# Minibinder substitutions against a Rieske domain-containing protein

The target is a Rieske domain-containing protein from Bacteroidota.

Target sequence: MNKNSHLILFIILLNLCCNKDEFNFPDTNVNFFIYPNNPSSEGLHFPGGTLNIEGGVNGIIIFHDYLDNYIAYDRACTNNPLLSCEQVNLDTESVNILKCNCCPSNYLIFDGSVVNGPAQNSLKRYNTSFDGIVLRIFN

Starting binder: MKKIDLKKLKIPDDLSEEDKKALEFAKKNADKYLIYQKGDRYLLVFKDDPEKYEVINGNIYPPKMYFEDGKFKKVAEAQ

Predicted structure:
Amino acid sequence: MNKNSHLILFIILLNLCCNKDEFNFPDTNVNFFIYPNNPSSEGLHFPGGTLNIEGGVNGIIIFHDYLDNYIAYDRACTNNPLLSCEQVNLDTESVNILKCNCCPSNYLIFDGSVVNGPAQNSLKRYNTSFDGIVLRIFN
Amino acid sequence: MKKIDLKKLKIPDDLSEEDKKALEFAKKNADKYLIYQKGDRYLLVFKDDPEKYEVINGNIYPPKMYFEDGKFKKVAEAQ
């Protein structure tokens, strides 16, 4: 009788520990329409370019990737996404790297994955849809 | 584009011989590369230096780098 009670309690405790460490990115509503070929979107005219816009938790960076798609990330560094200084920008020294302003975290622009910590989670990526004229960024 | 598993990639038979060789070399050295796909095109990236990349099966945009004989080489006048 006591063996089964200790086993059940152990299993329950293991499940509770797993739930404690789940990363949760802050919720925000994102629904933006961008014209990538307009002069105001010059950074998006060719593959490899970026455009920063307001929105999301700490701004949005749009990347025109080398396979002619648009990728949108929240600029909130996932190390501590609620701090305003925890914001990624293109690294001036390393091509195709996004660097946080206030911690050593770096991310790969191609998929938002962490290259260097302390961040442990990829950048928040938004959905994109492009009809040849209008780019929609949404969640 | 979407990241794919380079070790599990089945290289399409209809690619150019140059593109097949690049992907075959990358598969044999999969721990050094990342690969992304959109449709029938691929982006091959050197993991430790992401400025070294090549677009496979695509010439819509001039690449700044291309992959040959295990090396990324700069394309002259790609603007």

All structures and effects on binding here are a prediction model's best guesses, and none is measured.

## The first strand and the N-terminus

Change: Y36V with P50D. Predicted effect on the binder's hold on the target: far looser. In the parent sequence, Y36 on strand 1 lies against target F110 and D111 and hydrogen-bonds to D111. The loop residue P50 rests on target L108, with a backbone hydrogen bond to target N96. The mutant cannot be placed reliably on the target. Valine lacks tyrosine's reach and hydroxyl, while aspartate brings charge to a nonpolar contact, so either substitution could be responsible.

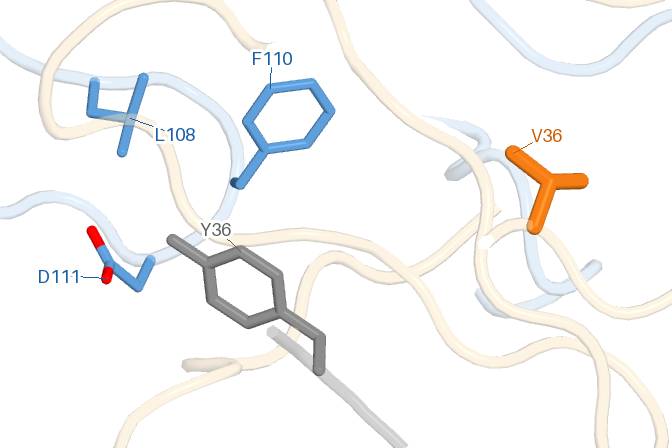
Y36V near target L108, F110 and D111, with the mutant overlaid on the parent's pose; in close-ups the old side chain is gray, the new one orange and the target's residues blue. Here and below, any dashes link polar atoms that lie close in one sampled model; the text follows the consensus of the predictions, so the two can differ.

M1L likely disfavors complex formation, and the parent sequence stays. Binder M1 nestles against target D65, L67 and F110, and its backbone hydrogen-bonds to D65. With leucine, the modelled docking becomes uncertain. Both residues are hydrophobic, which suggests that this site favors methionine's longer, unbranched, flexible shape.

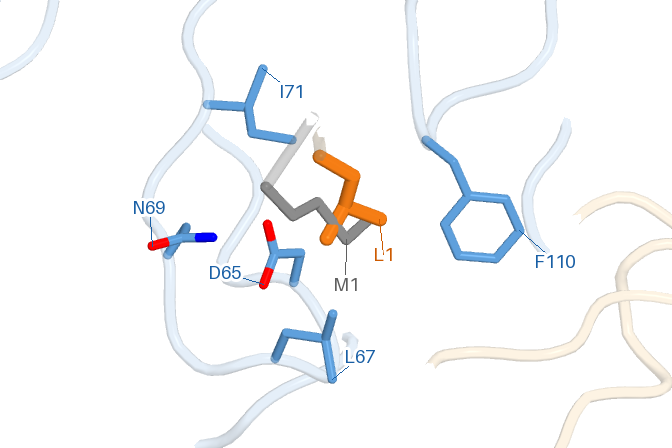
M1L among target D65, L67, N69, I71 and F110.

## The sheet and the loop facing target V95

The R41V, E51D mutant brings no predicted gain or loss and is set aside. On strand 2, R41 lies along target L67 and hydrogen-bonds to its backbone, whereas valine only grazes it. In the binder's loop, E51 leans on target V95. The shorter aspartate instead hydrogen-bonds to target S94 and N96 and to the backbone of V95 and N96. A gain in the loop may offset a loss on the strand, or both may matter little.

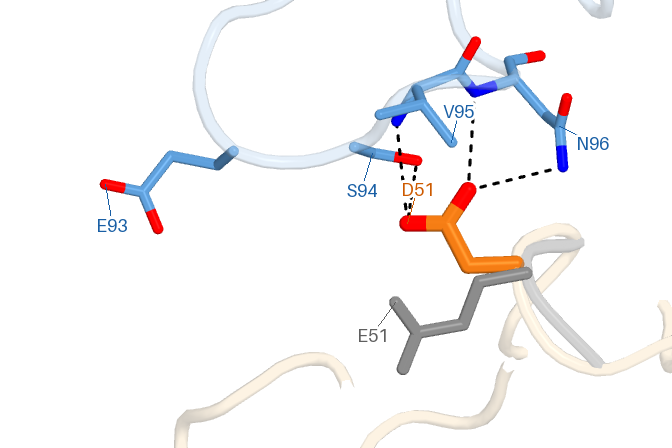
E51D beside target E93, S94, V95 and N96.

For the Y53I, K74E mutant, the predicted affinity improves greatly, and it becomes the parent sequence. Y53 on strand 3 contacts only target Y66, while isoleucine meets both Y66 and F110. A compact, branched hydrocarbon plausibly fits better between these aromatic rings. Position 74, on strand 5, has no lasting target contact as lysine or glutamate. The contacts point toward Y53I, but this mutant alone cannot divide the credit.

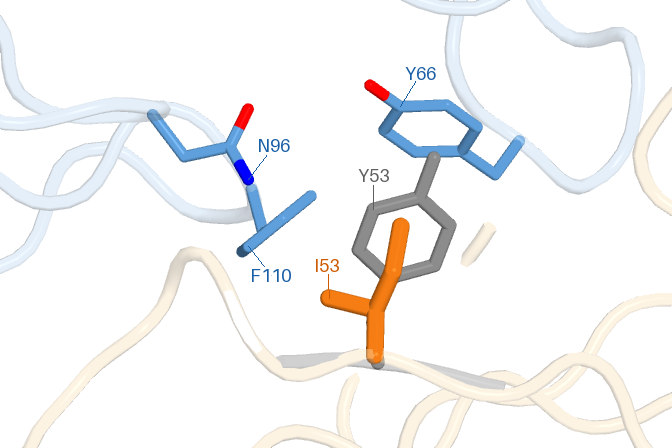
Y53I with target Y66, N96 and F110.

Our calculations indicate that P50G with V55E strongly disfavors complex formation, so neither is kept. Binder P50 normally meets target L108 and N96, and V55 on strand 3 sits against target L67. No dependable docking emerges for the mutant. Glycine removes the proline ring and may loosen the loop, while glutamate puts a charge beside a leucine. Both are plausible causes.

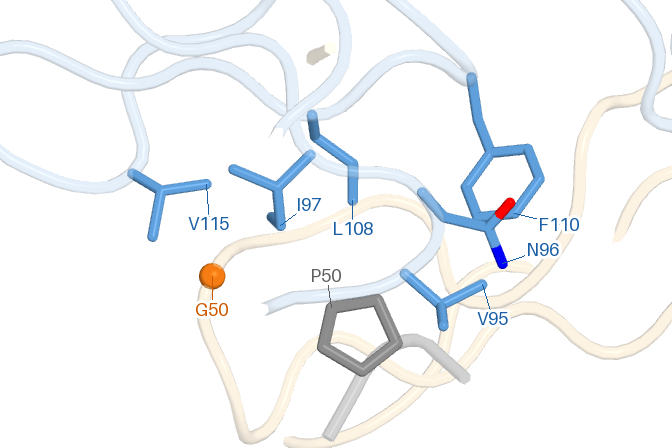
P50G, overlaid on the parent's pose, near target V95, N96, I97, L108, F110 and V115.

## Strands 1 and 2 along target L67

Incorporating K38S is predicted to boost affinity, and the substitution is carried forward. K38 on strand 1 stretches over target L67 and N69 and hydrogen-bonds to the backbone of target L67 and D68. Serine keeps the L67 contact and hydrogen-bonds to N69 instead. Binder M1 also gains a backbone hydrogen bond to target R125. A short polar side chain may let the surfaces settle together without having to immobilize a long lysine.

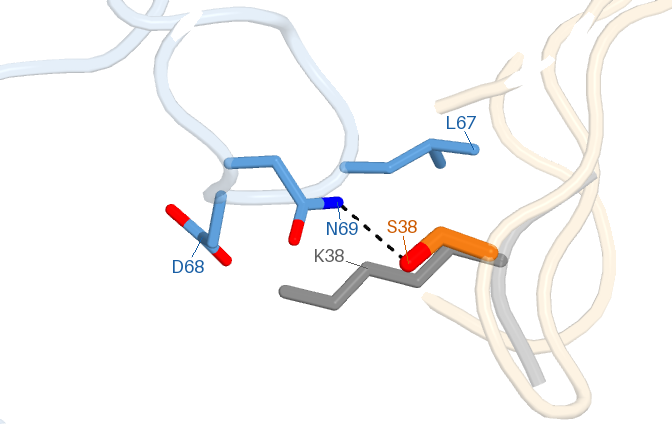
K38S beside target L67, D68 and N69.

Change: Y42I with L43M. Predicted effect on the binder's hold: looser, so the parent sequence stands. Both positions are on strand 2. Residue 42 only brushes target L67 in either form, and methionine at 43 meets the same target Y66, L67 and F110 as leucine. The contacts do not explain the decline.

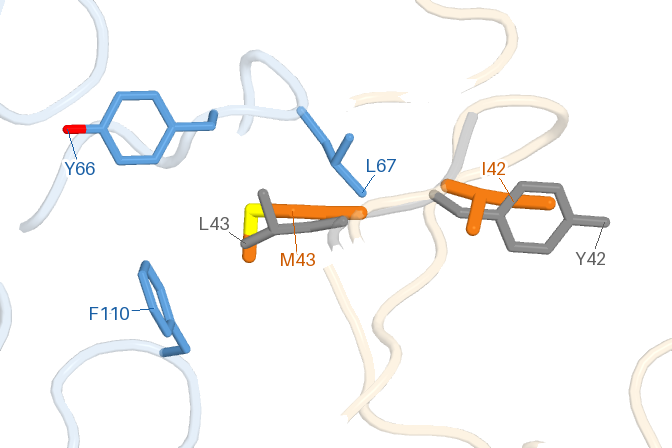
L43M and Y42I near target Y66, L67 and F110.

S38V with R41I likely disfavors complex formation by a wide margin, and the mutant is discarded. In the parent sequence, S38 hydrogen-bonds to target N69. R41 hydrogen-bonds to the backbone of target L67 and now also forms a salt bridge with target D68. Neither replacement side chain can make such bonds, and the model finds no trustworthy arrangement. R41V was tolerated earlier, but alongside E51D and with lysine at 38. Stripping polar groups from both positions at once may be what this edge cannot bear.

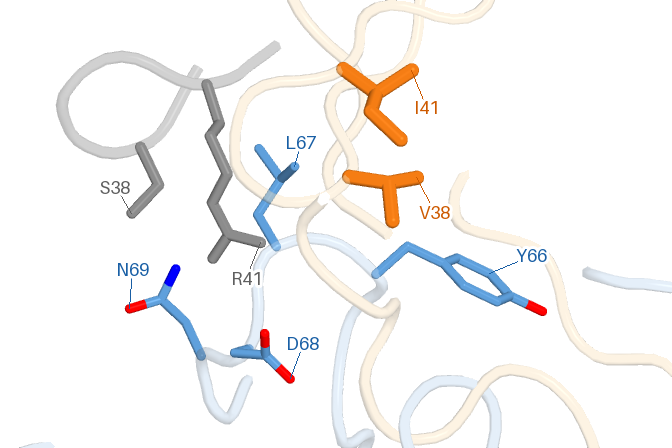
R41I and S38V, overlaid on the parent's pose, beside target Y66, L67, D68 and N69.

## Strand 3 and its surroundings

The I53F, Y61L mutant is one to drop, as it is predicted to bind worse. Phenylalanine at 53 retains target Y66 but loses target F110. In the binder's loop, Y61 touches target F46, whereas leucine touches target P47. Binder P50 picks up target I97 as well, without rescuing the mutant. The lost F110 contact is a reasonable suspect, though Y61L may contribute.

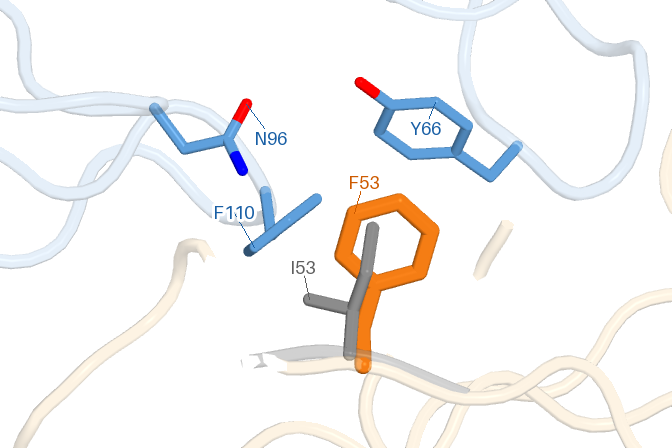
I53F with target Y66, N96 and F110.

For the I53Y mutant, the predicted affinity declines, and isoleucine stays. The restored tyrosine again meets target Y66 without F110. Because binder E74 remains in place, this reversal isolates position 53 and shows that the model prefers isoleucine to tyrosine. Both aromatic residues tried here miss F110, so shape appears to matter more than bulk.

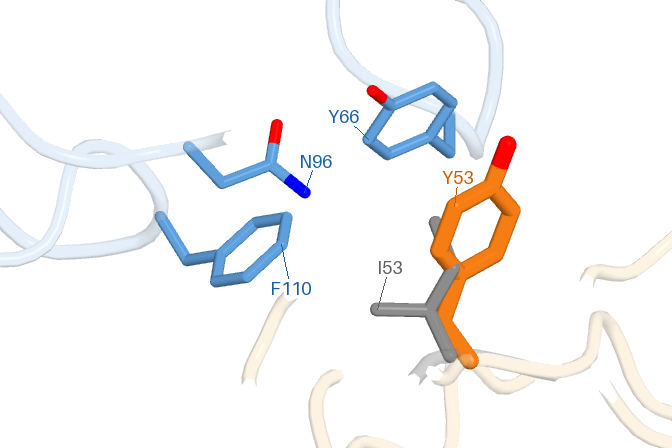
I53Y with target Y66, N96 and F110.

Our calculations indicate that Y42F with I60Y is about neutral toward complex formation, and the parent sequence is retained. Binder residue 42 stays at the fringe of target L67 with or without its hydroxyl. The loop residue I60 rests against target Y66, while tyrosine finds no consistent partner. That contact therefore seems dispensable in this setting.

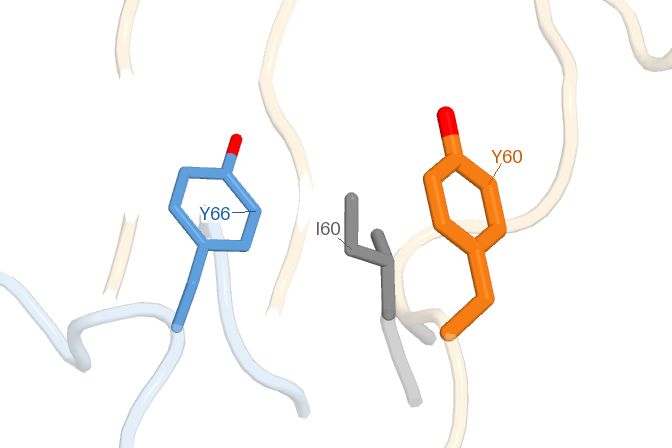
I60Y near target Y66.

Incorporating Q37H and E51W is expected to reduce affinity, so both are left out. Residue 37 on strand 1 makes only glancing contact with target L67 before and after. Tryptophan at 51 meets target V95 just as glutamate does, gaining no new partner for its large ring. These unchanged contacts leave the loss unexplained.

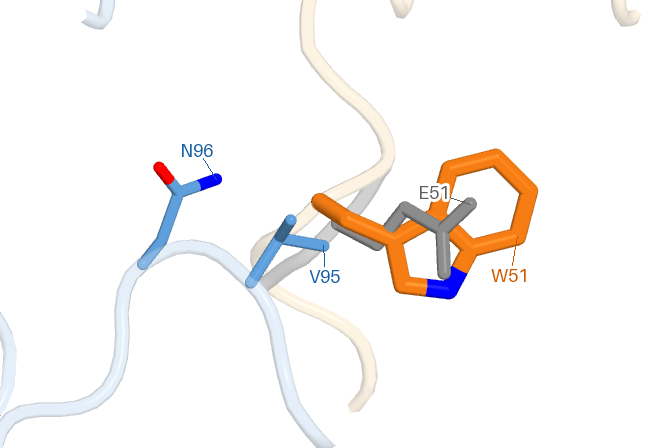
E51W beside target V95 and N96.

Change: Y36M with I60Y. Predicted effect on the binder's hold: far looser, and the mutant is rejected. Its position on the target is unresolved. Since I60Y was tolerated alongside Y42F in the same parent sequence, suspicion falls mainly on Y36M. Methionine offers neither an aromatic ring for target F110 nor a hydroxyl for target D111. Valine, in the other mutant that replaced Y36, lacks the same features.

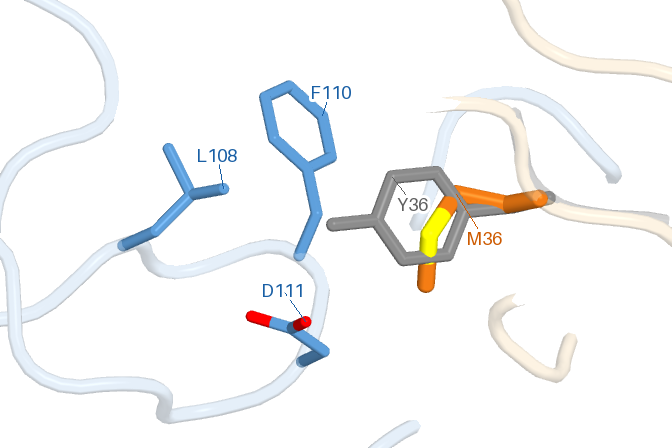
Y36M near target L108, F110 and D111.

E51S with E54Y likely favors complex formation, and this mutant becomes the parent sequence. Serine at 51 keeps the contact with target V95, and residue 54 on strand 3 has no persistent target contact in either form. The contacts thus offer no explanation. Removing two negative charges might help against a target surface bearing several aspartates, but that is an inference, and neither substitution is tested alone.

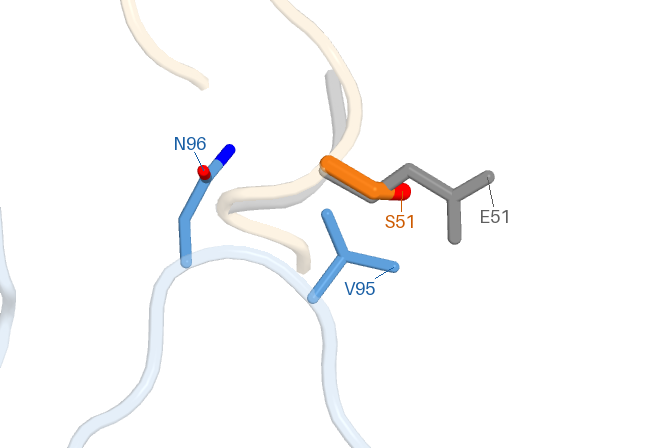
E51S beside target V95 and N96.

## The polar contacts with target D111 and N69

The K3R, Y42F mutant shows no predicted gain or loss, leaving the parent sequence unchanged. In the binder's N-terminal loop, arginine forms the same salt bridge to target D111 as lysine, so either positive side chain seems to serve. Binder F42 again only skims target L67.

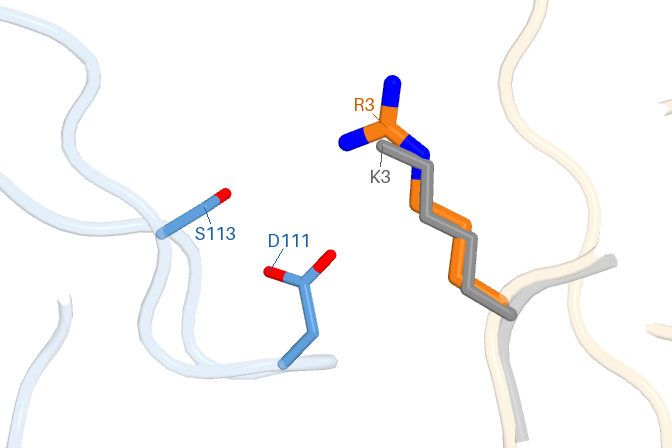
K3R near target D111 and S113.

For the S38T, I53A mutant, the predicted affinity declines sharply, and neither substitution is kept. Threonine preserves serine's contact with target L67 and its hydrogen bond to target N69. Alanine at 53 loses both target Y66 and F110, and binder M1 loses its backbone hydrogen bond to target D65. A gap left by the small alanine is the likelier cause, although threonine's extra methyl group cannot be ruled out.

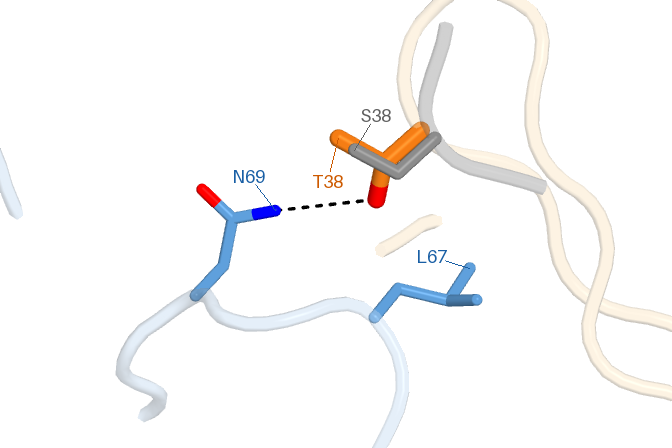
S38T beside target L67 and N69.

## What the target wants from a binder

The best design carries K38S, E51S, Y53I, E54Y and K74E. It is predicted to bind far better than the starting binder, with a confidently modelled interface.

Final binder: MKKIDLKKLKIPDDLSEEDKKALEFAKKNADKYLIYQSGDRYLLVFKDDPSKIYVINGNIYPPKMYFEDGKFKEVAEAQ

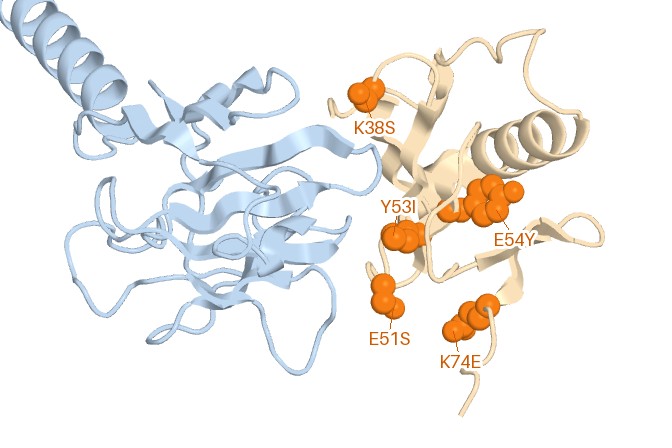
The whole final complex, with the target in pale blue, the binder in pale orange and the side chains that differ from the start as orange spheres.

The predictions favor close hydrophobic cover of target Y66, L67 and F110, supplied by binder M1, L43, V45, I53 and V55. The best-supported choices, each tested singly, are methionine over leucine at position 1 and isoleucine over tyrosine at 53. Mutants with phenylalanine or alanine at 53 also lose the F110 contact and fare worse.

Around this patch, the predictions favor well-placed polar groups. Binder Y36 pairs a ring for target F110 with a hydroxyl for target D111, and lysine or arginine at 3 adds a salt bridge to D111. A small serine at 38 hydrogen-bonds to target N69, while R41 reaches target D68 and the L67 backbone. Binder P50 holds the contact with target N96 and L108. Binder positions 42 and 60 look more forgiving, at least toward phenylalanine and tyrosine respectively.

The predictions argue against replacing Y36 or P50, placing a charge at 55, or making both 38 and 41 nonpolar, though these warnings all come from paired substitutions. Larger side chains at 51, 53 and 60 bring no predicted gain in the mutants tried, suggesting that this target rewards fit more than size.